The target, a lysozyme inhibitor LprI N-terminal domain-containing protein: MKTIVLVLALAASPAAAQQSPAAQQLKVEDMCVKVAKHLLMTDTLHTGVVQSFPELKPPGARLTYSTREGVEKKDMVDTIECQFDQAKAPFGLKRFCLASSCYSAGEKNEENKRRFEEVRTLLEREGL

The starting design, a 65-residue minibinder: MTDAEVIERARRIVRRARETGEWEEEEKNYLGDALYEHKQAAATPELAAEFRRLAVQFADVVFRR

Structure prediction before any mutation:
Amino acid sequence: MKTIVLVLALAASPAAAQQSPAAQQLKVEDMCVKVAKHLLMTDTLHTGVVQSFPELKPPGARLTYSTREGVEKKDMVDTIECQFDQAKAPFGLKRFCLASSCYSAGEKNEENKRRFEEVRTLLEREGL
Amino acid sequence: MTDAEVIERARRIVRRARETGEWEEEEKNYLGDALYEHKQAAATPELAAEFRRLAVQFADVVFRR
Repeated sequence: MKTIVLVLALAASPAAAQQSPAAQQLKVEDMCVKVAKHLLMTDTLHTGVVQSFPELKPPGARLTYSTREGVEKKDMVDTIECQFDQAKAPFGLKRFCLASSCYSAGEKNEENKRRFEEVRTLLEREGL
Repeated sequence: MTDAEVIERARRIVRRARETGEWEEEEKNYLGDALYEHKQAAATPELAAEFRRLAVQFADVVFRR
């Protein structure tokens, strides 16, 4: 007697890039905040000047920030600049620069390339 | 700085960066914020649009580094 359990061939559905309603409301500047939080491994990010450039190709954002409490916006001198494949979900992280360090898939610095891939993967897991 | 001074400096830095690929890092950081702040405070829609236009040109140059 052959014990053939009916193996349902689960058709490997292509992993649909799933954009939740919340993700569809995000803008490139919101994504750049998320990039900064992931890179700095912090939930405590305070933003100063936040600028969105969805009309650029590739679209991007620039923001100033601080990880310290009580810093006034005018005193926030740290910057991050982010670029994406498109200005709405799925954004497709393309590149970001924090201070003088840049991160991308083509980055020759292996540590920066690894950090880029980590942040990109985290965003992809969130459907972003 | 006045609105006119920020506009002139921004135009100069964008022009220099397009022609030579170089800019002063401290001035880049200052102008990135100043273009936004002057846009927010602009007295007329036409002036706000000029600051926005310059901010987009500035970001285009800076993001290509």

The site lies mostly on the target's strands, where nonpolar V49 and F53 sit among Q51, R62 and E81, with E55 and L56 in an adjoining loop. The binder meets it with helices 2 and 3. All structures and binding effects here are computational predictions, with no experimental measurement behind them.

The first step makes the binder substitutions Y36N, R52F, V56F and A59F. By the model, the result is far less likely to bind. Binder Y36 had rested against target V49 and Q51, and R52 had formed a salt bridge with target E55. Three new rings may crowd target F53, but the variant cannot be placed reliably. The starting design stays the running best.

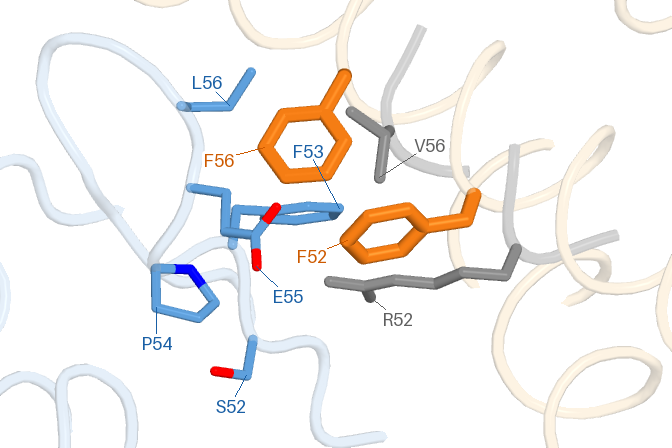
Binder V56F and R52F, with old side chains gray, new ones orange, and target residues including F53 and E55 blue. In every panel, a dashed line is a polar contact in that particular model; some don't hold up in repeat predictions, and the text doesn't count them.

Next come N29D and Y36H in helix 2. The model finds this design more likely to bind, and both are carried forward. Histidine keeps tyrosine's packing against target V49 and Q51. Position 29 loses a backbone hydrogen bond to target R62, and binder R65 loses one to target R95, now a nearby like charge. These contacts do not explain the gain.

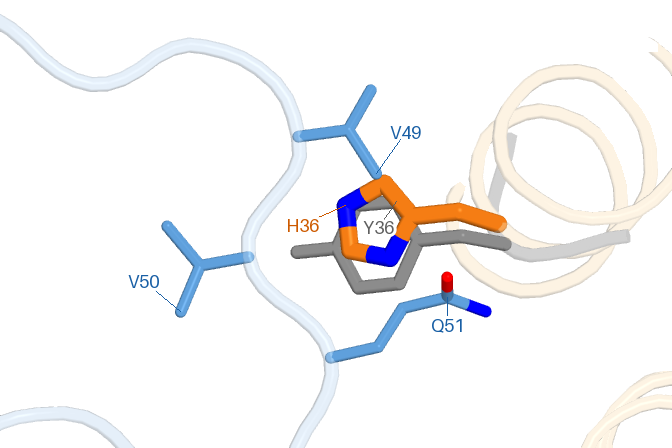
Y36H beside target V49, V50 and Q51.

D33L, R52K, A55L and R65K together make binding far less likely in the model and are dropped. Binder D33, R52 and R65 had formed salt bridges with target R62, E55 and E81, respectively. Leucine cannot pair with a charge, and lysine may not reproduce arginine's geometry, though no dependable structure shows which matters.

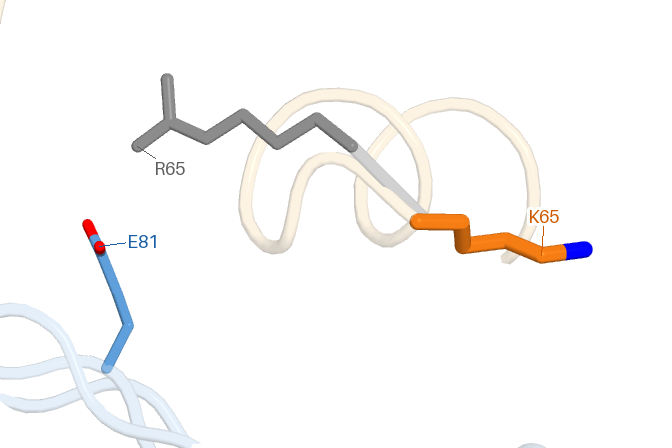
R65K with target E81.

G32F, in helix 2, is more likely to bind by the model and joins the running best. Glycine only grazed the target. Phenylalanine lies against target Q51, F53 and R62, with a backbone hydrogen bond to Q51, while binder D29 gains a salt bridge to target R62. The ring plausibly fills space that glycine left empty.

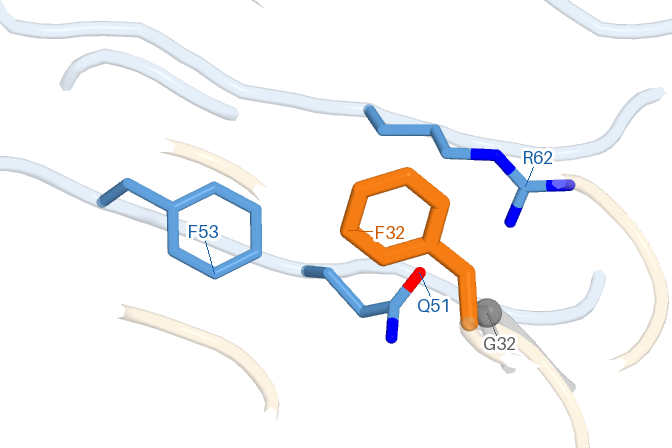
G32F among target Q51, F53 and R62.

F32Y adds a hydroxyl to that ring, and the model rates it far less likely to bind. The contacts are unchanged and offer no explanation, although the hydroxyl may be awkward to accommodate at the ring's tip. Phenylalanine stays.

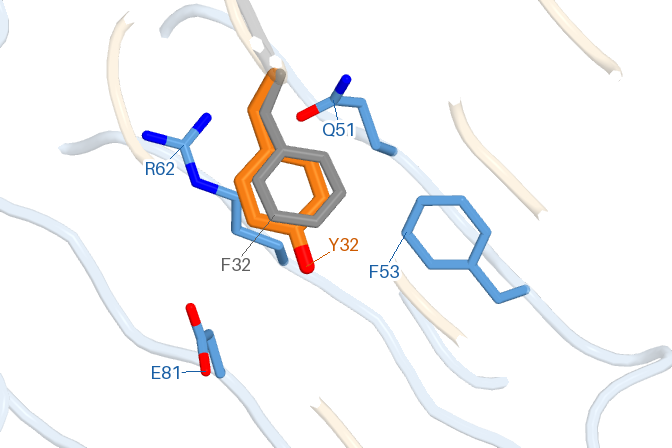
F32Y with target Q51, F53, R62 and E81.

With E37F, further along helix 2, predicted binding becomes more likely, and the substitution is kept. Glutamate had no lasting contact, whereas phenylalanine reaches target V49 and K74. Valine and the hydrocarbon stem of lysine both suit a ring, so the gain probably reflects a wider nonpolar interface, despite binder K28 now lying near the like charge of target R62.

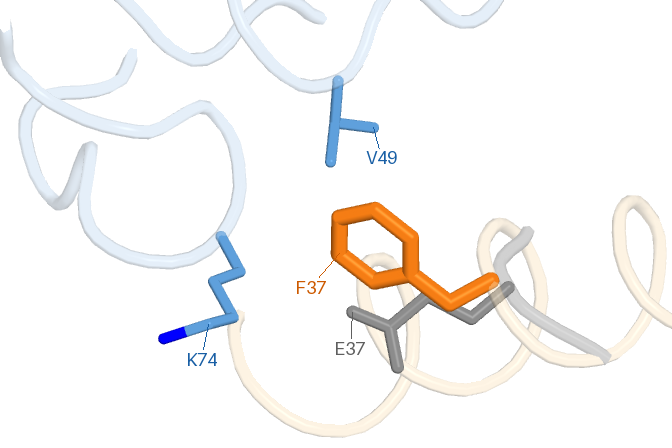
E37F beside target V49 and K74.

The next step pairs R52K with A55L in helix 3. This design is far less likely to bind, by the model, and is set aside. Lysine keeps the hydrogen bond to the backbone of target S52 but loses arginine's salt bridge to E55 and its packing against F53. Leucine now leans on target F53, while binder V56 loses that contact. The arginine may be the costly loss, but neither substitution is tested alone.

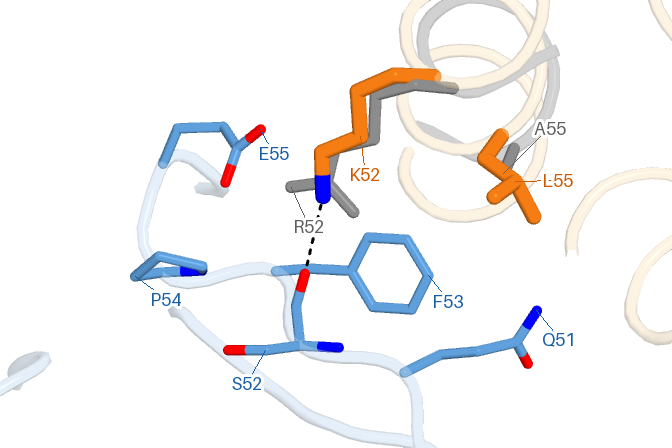
R52K and A55L near target S52, F53 and E55.

Combining E25R, V56I, A59K and F63N leaves the design far less likely to bind in the model, so the running best stands. Binder E25 had hydrogen-bonded to target S100, and the other three had all touched target F53. Charged or polar groups around that ring could spoil a nonpolar cluster, though the variant's placement is uncertain.

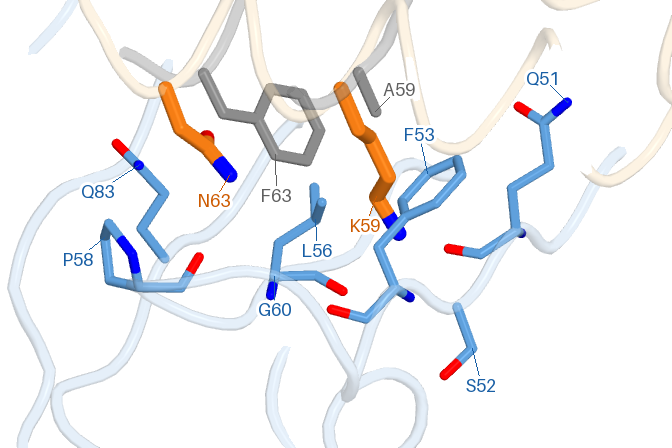
F63N and A59K, laid onto the earlier design's pose, near target F53, L56 and Q83.

F32Q is about as likely to bind as the running best, by the model, and is not adopted. Glutamine keeps the backbone hydrogen bond to target Q51 and the packing against R62, and trades the ring's other contacts for a hydrogen bond to R62. Binder D33, H36 and F63 also gain packing. These additions seem to offset the missing ring.

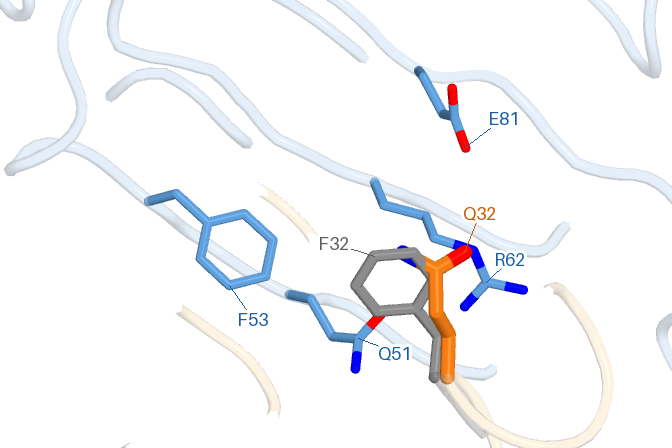
F32Q with target Q51, F53, R62 and E81.

E25S, D33M, A59Y and F63L follow. The model judges binding far less likely, and none is retained. Methionine cannot replace binder D33's salt bridge to target R62, and positions 59 and 63, both previously against target F53, change in size. Without a trustworthy complex, lost charge pairing and poor fit remain only possibilities.

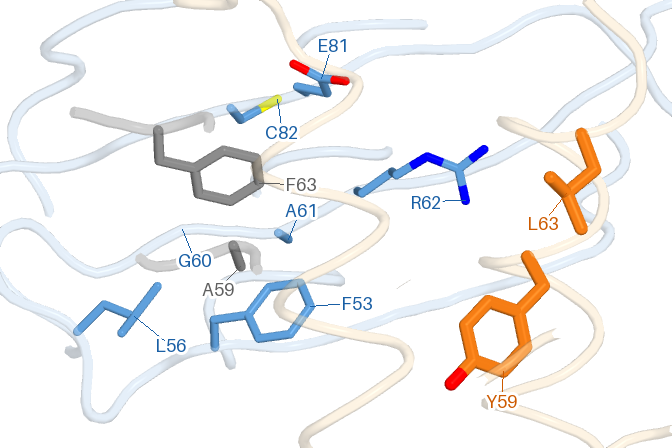
F63L and A59Y, laid onto the earlier design's pose, near target F53, R62 and E81.

F32R with A55F gives a design predicted to be far less likely to bind, and both are discarded. Arginine could repel target R62, where the ring used to sit, and phenylalanine could crowd target F53, which alanine merely brushed. The model settles on no clear arrangement to check either idea.

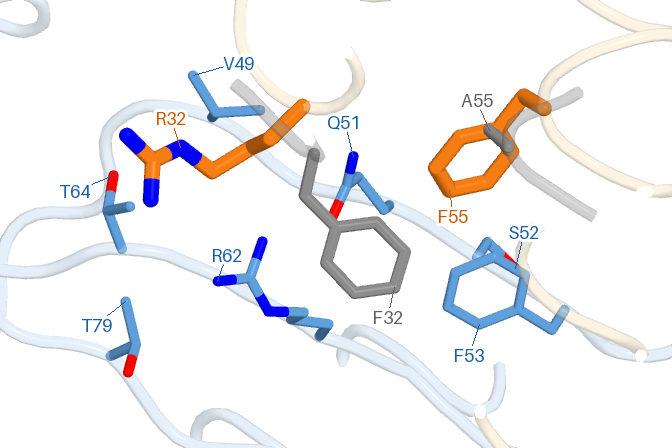
F32R and A55F near target Q51, F53 and R62.

H36M, in helix 2, makes binding far less likely by the model, so histidine remains. Methionine keeps the contact with target V49 and adds Q51, and binder D33 also gains packing against V49. The contacts do not account for the drop: touching more of the target need not improve a design.

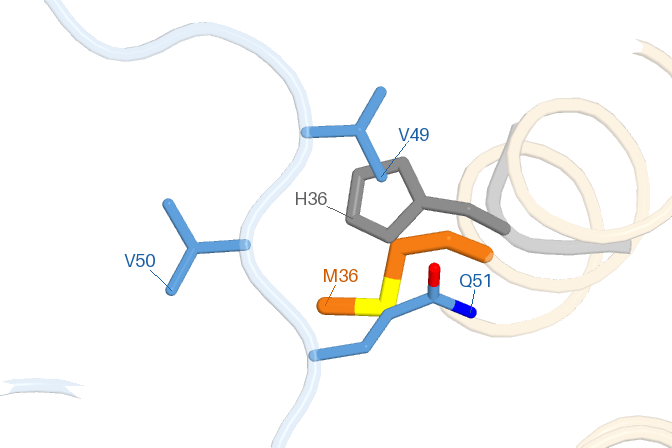
H36M beside target V49, V50 and Q51.

Another step combines E24D, Y30E, Q40E and F63Y. By the model it is more likely to bind, and all four enter the running best. Binder position 24, in a loop, and positions 30 and 40, in helix 2, have no persistent target contact before or after. In helix 3, Y63 still lies against target F53, E81 and Q83 and adds a hydrogen bond to E81, while giving up G60, A61 and a backbone hydrogen bond to Q83. The new bond may help, but so may the added negative charge.

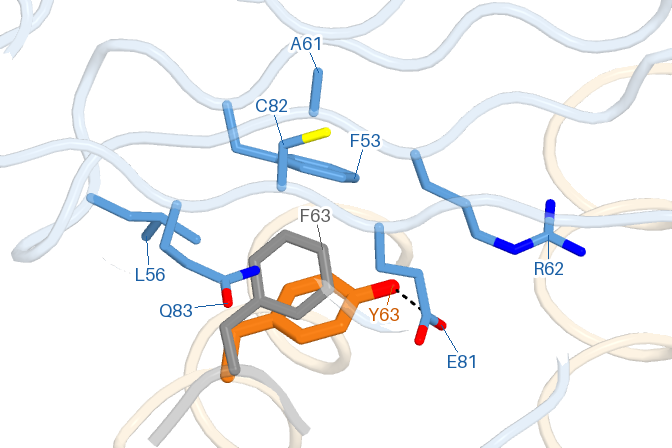
F63Y among target F53, E81 and Q83.

With F32V, D33P, R52K and V56M, modelled binding is far less likely, and the running best is unchanged. The original residues engaged target R62 from helix 2 and target E55 from helix 3. Proline removes a salt-bridging charge and may distort its helix, but the complex is too uncertain to single out a cause.

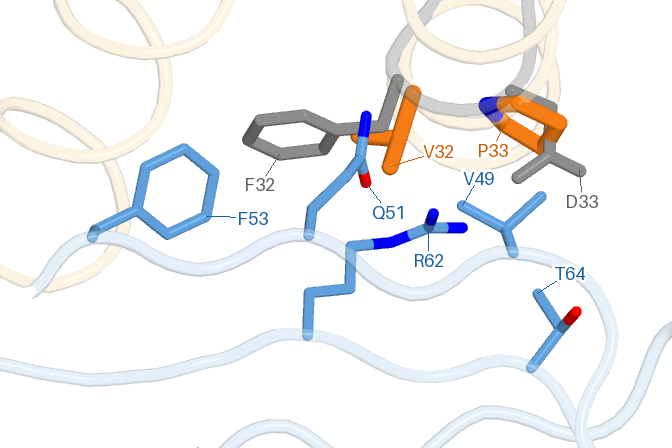
F32V and D33P, laid onto the earlier design's pose, near target V49, Q51 and R62.

F32Y is tried again, now alongside binder Y63. The model finds it less likely to bind, and it is not kept. Position 32 retains its contacts and binder E25 gains packing against target S100, but Y63 exchanges its hydrogen bond to target E81 for one to the backbone of A61 and contact with G60. That shift may contribute, though it cannot explain tyrosine's earlier setback.

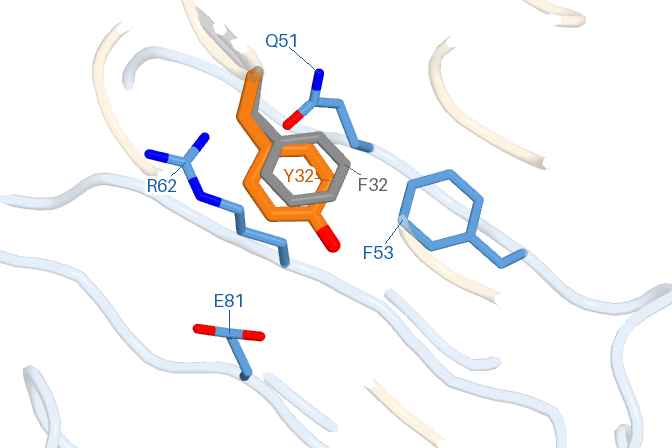
F32Y beside target Q51, F53, R62 and E81.

F32E is less likely to bind, by the model, so phenylalanine is retained. Glutamate forms a salt bridge with target R62, but loses the packing against Q51 and F53 and sits near the negative E81. Since similarly shaped, neutral glutamine was tolerated on an earlier design, the charge is the probable liability.

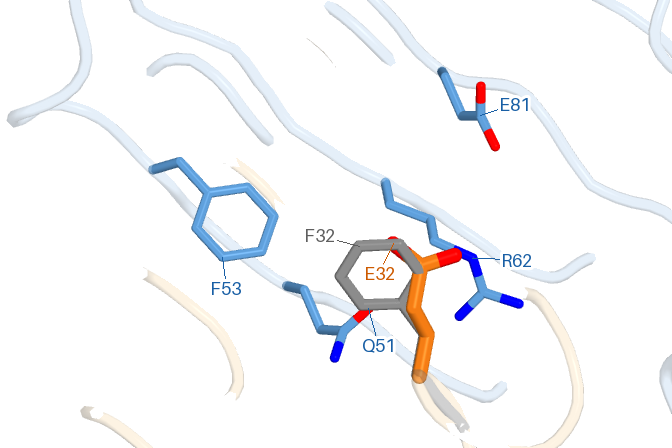
F32E with target Q51, F53, R62 and E81.

The best design overall carries E24D, N29D, Y30E, G32F, Y36H, E37F, Q40E and F63Y, and by the model is far more likely to bind than the start: MTDAEVIERARRIVRRARETGEWDEEEKDELFDALHFHKEAAATPELAAEFRRLAVQFADVVYRR

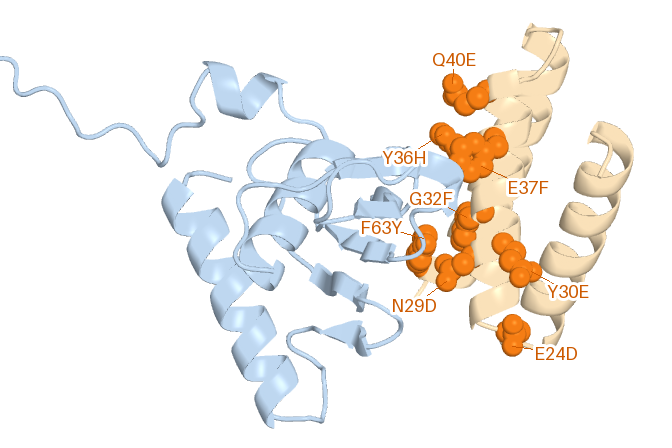
The final complex, with the target pale blue, the binder pale orange, and side chains that differ from the start as orange spheres.

The predictions favor a binder that covers target V49 and F53 and pairs with the charges around them. On binder helix 2, that means phenylalanine at 32 against target Q51, F53 and R62, with glutamine a tolerated alternative, and histidine at 36 and phenylalanine at 37 over target V49. Acidic side chains at 29 and 33 meet target R62, and lysine at 28 meets target E81. On helix 3, the favored design keeps arginine at 52 for target E55, compact nonpolar residues at 56 and 59 against target F53, and an aromatic ring at 63, where tyrosine can also bond to target E81.

The predictions disfavor tyrosine or glutamate at binder position 32 and methionine at 36. They also go against replacing binder D33 or R52, enlarging positions 55, 56 or 59, and removing the ring at 63, although that evidence comes only from combined substitutions.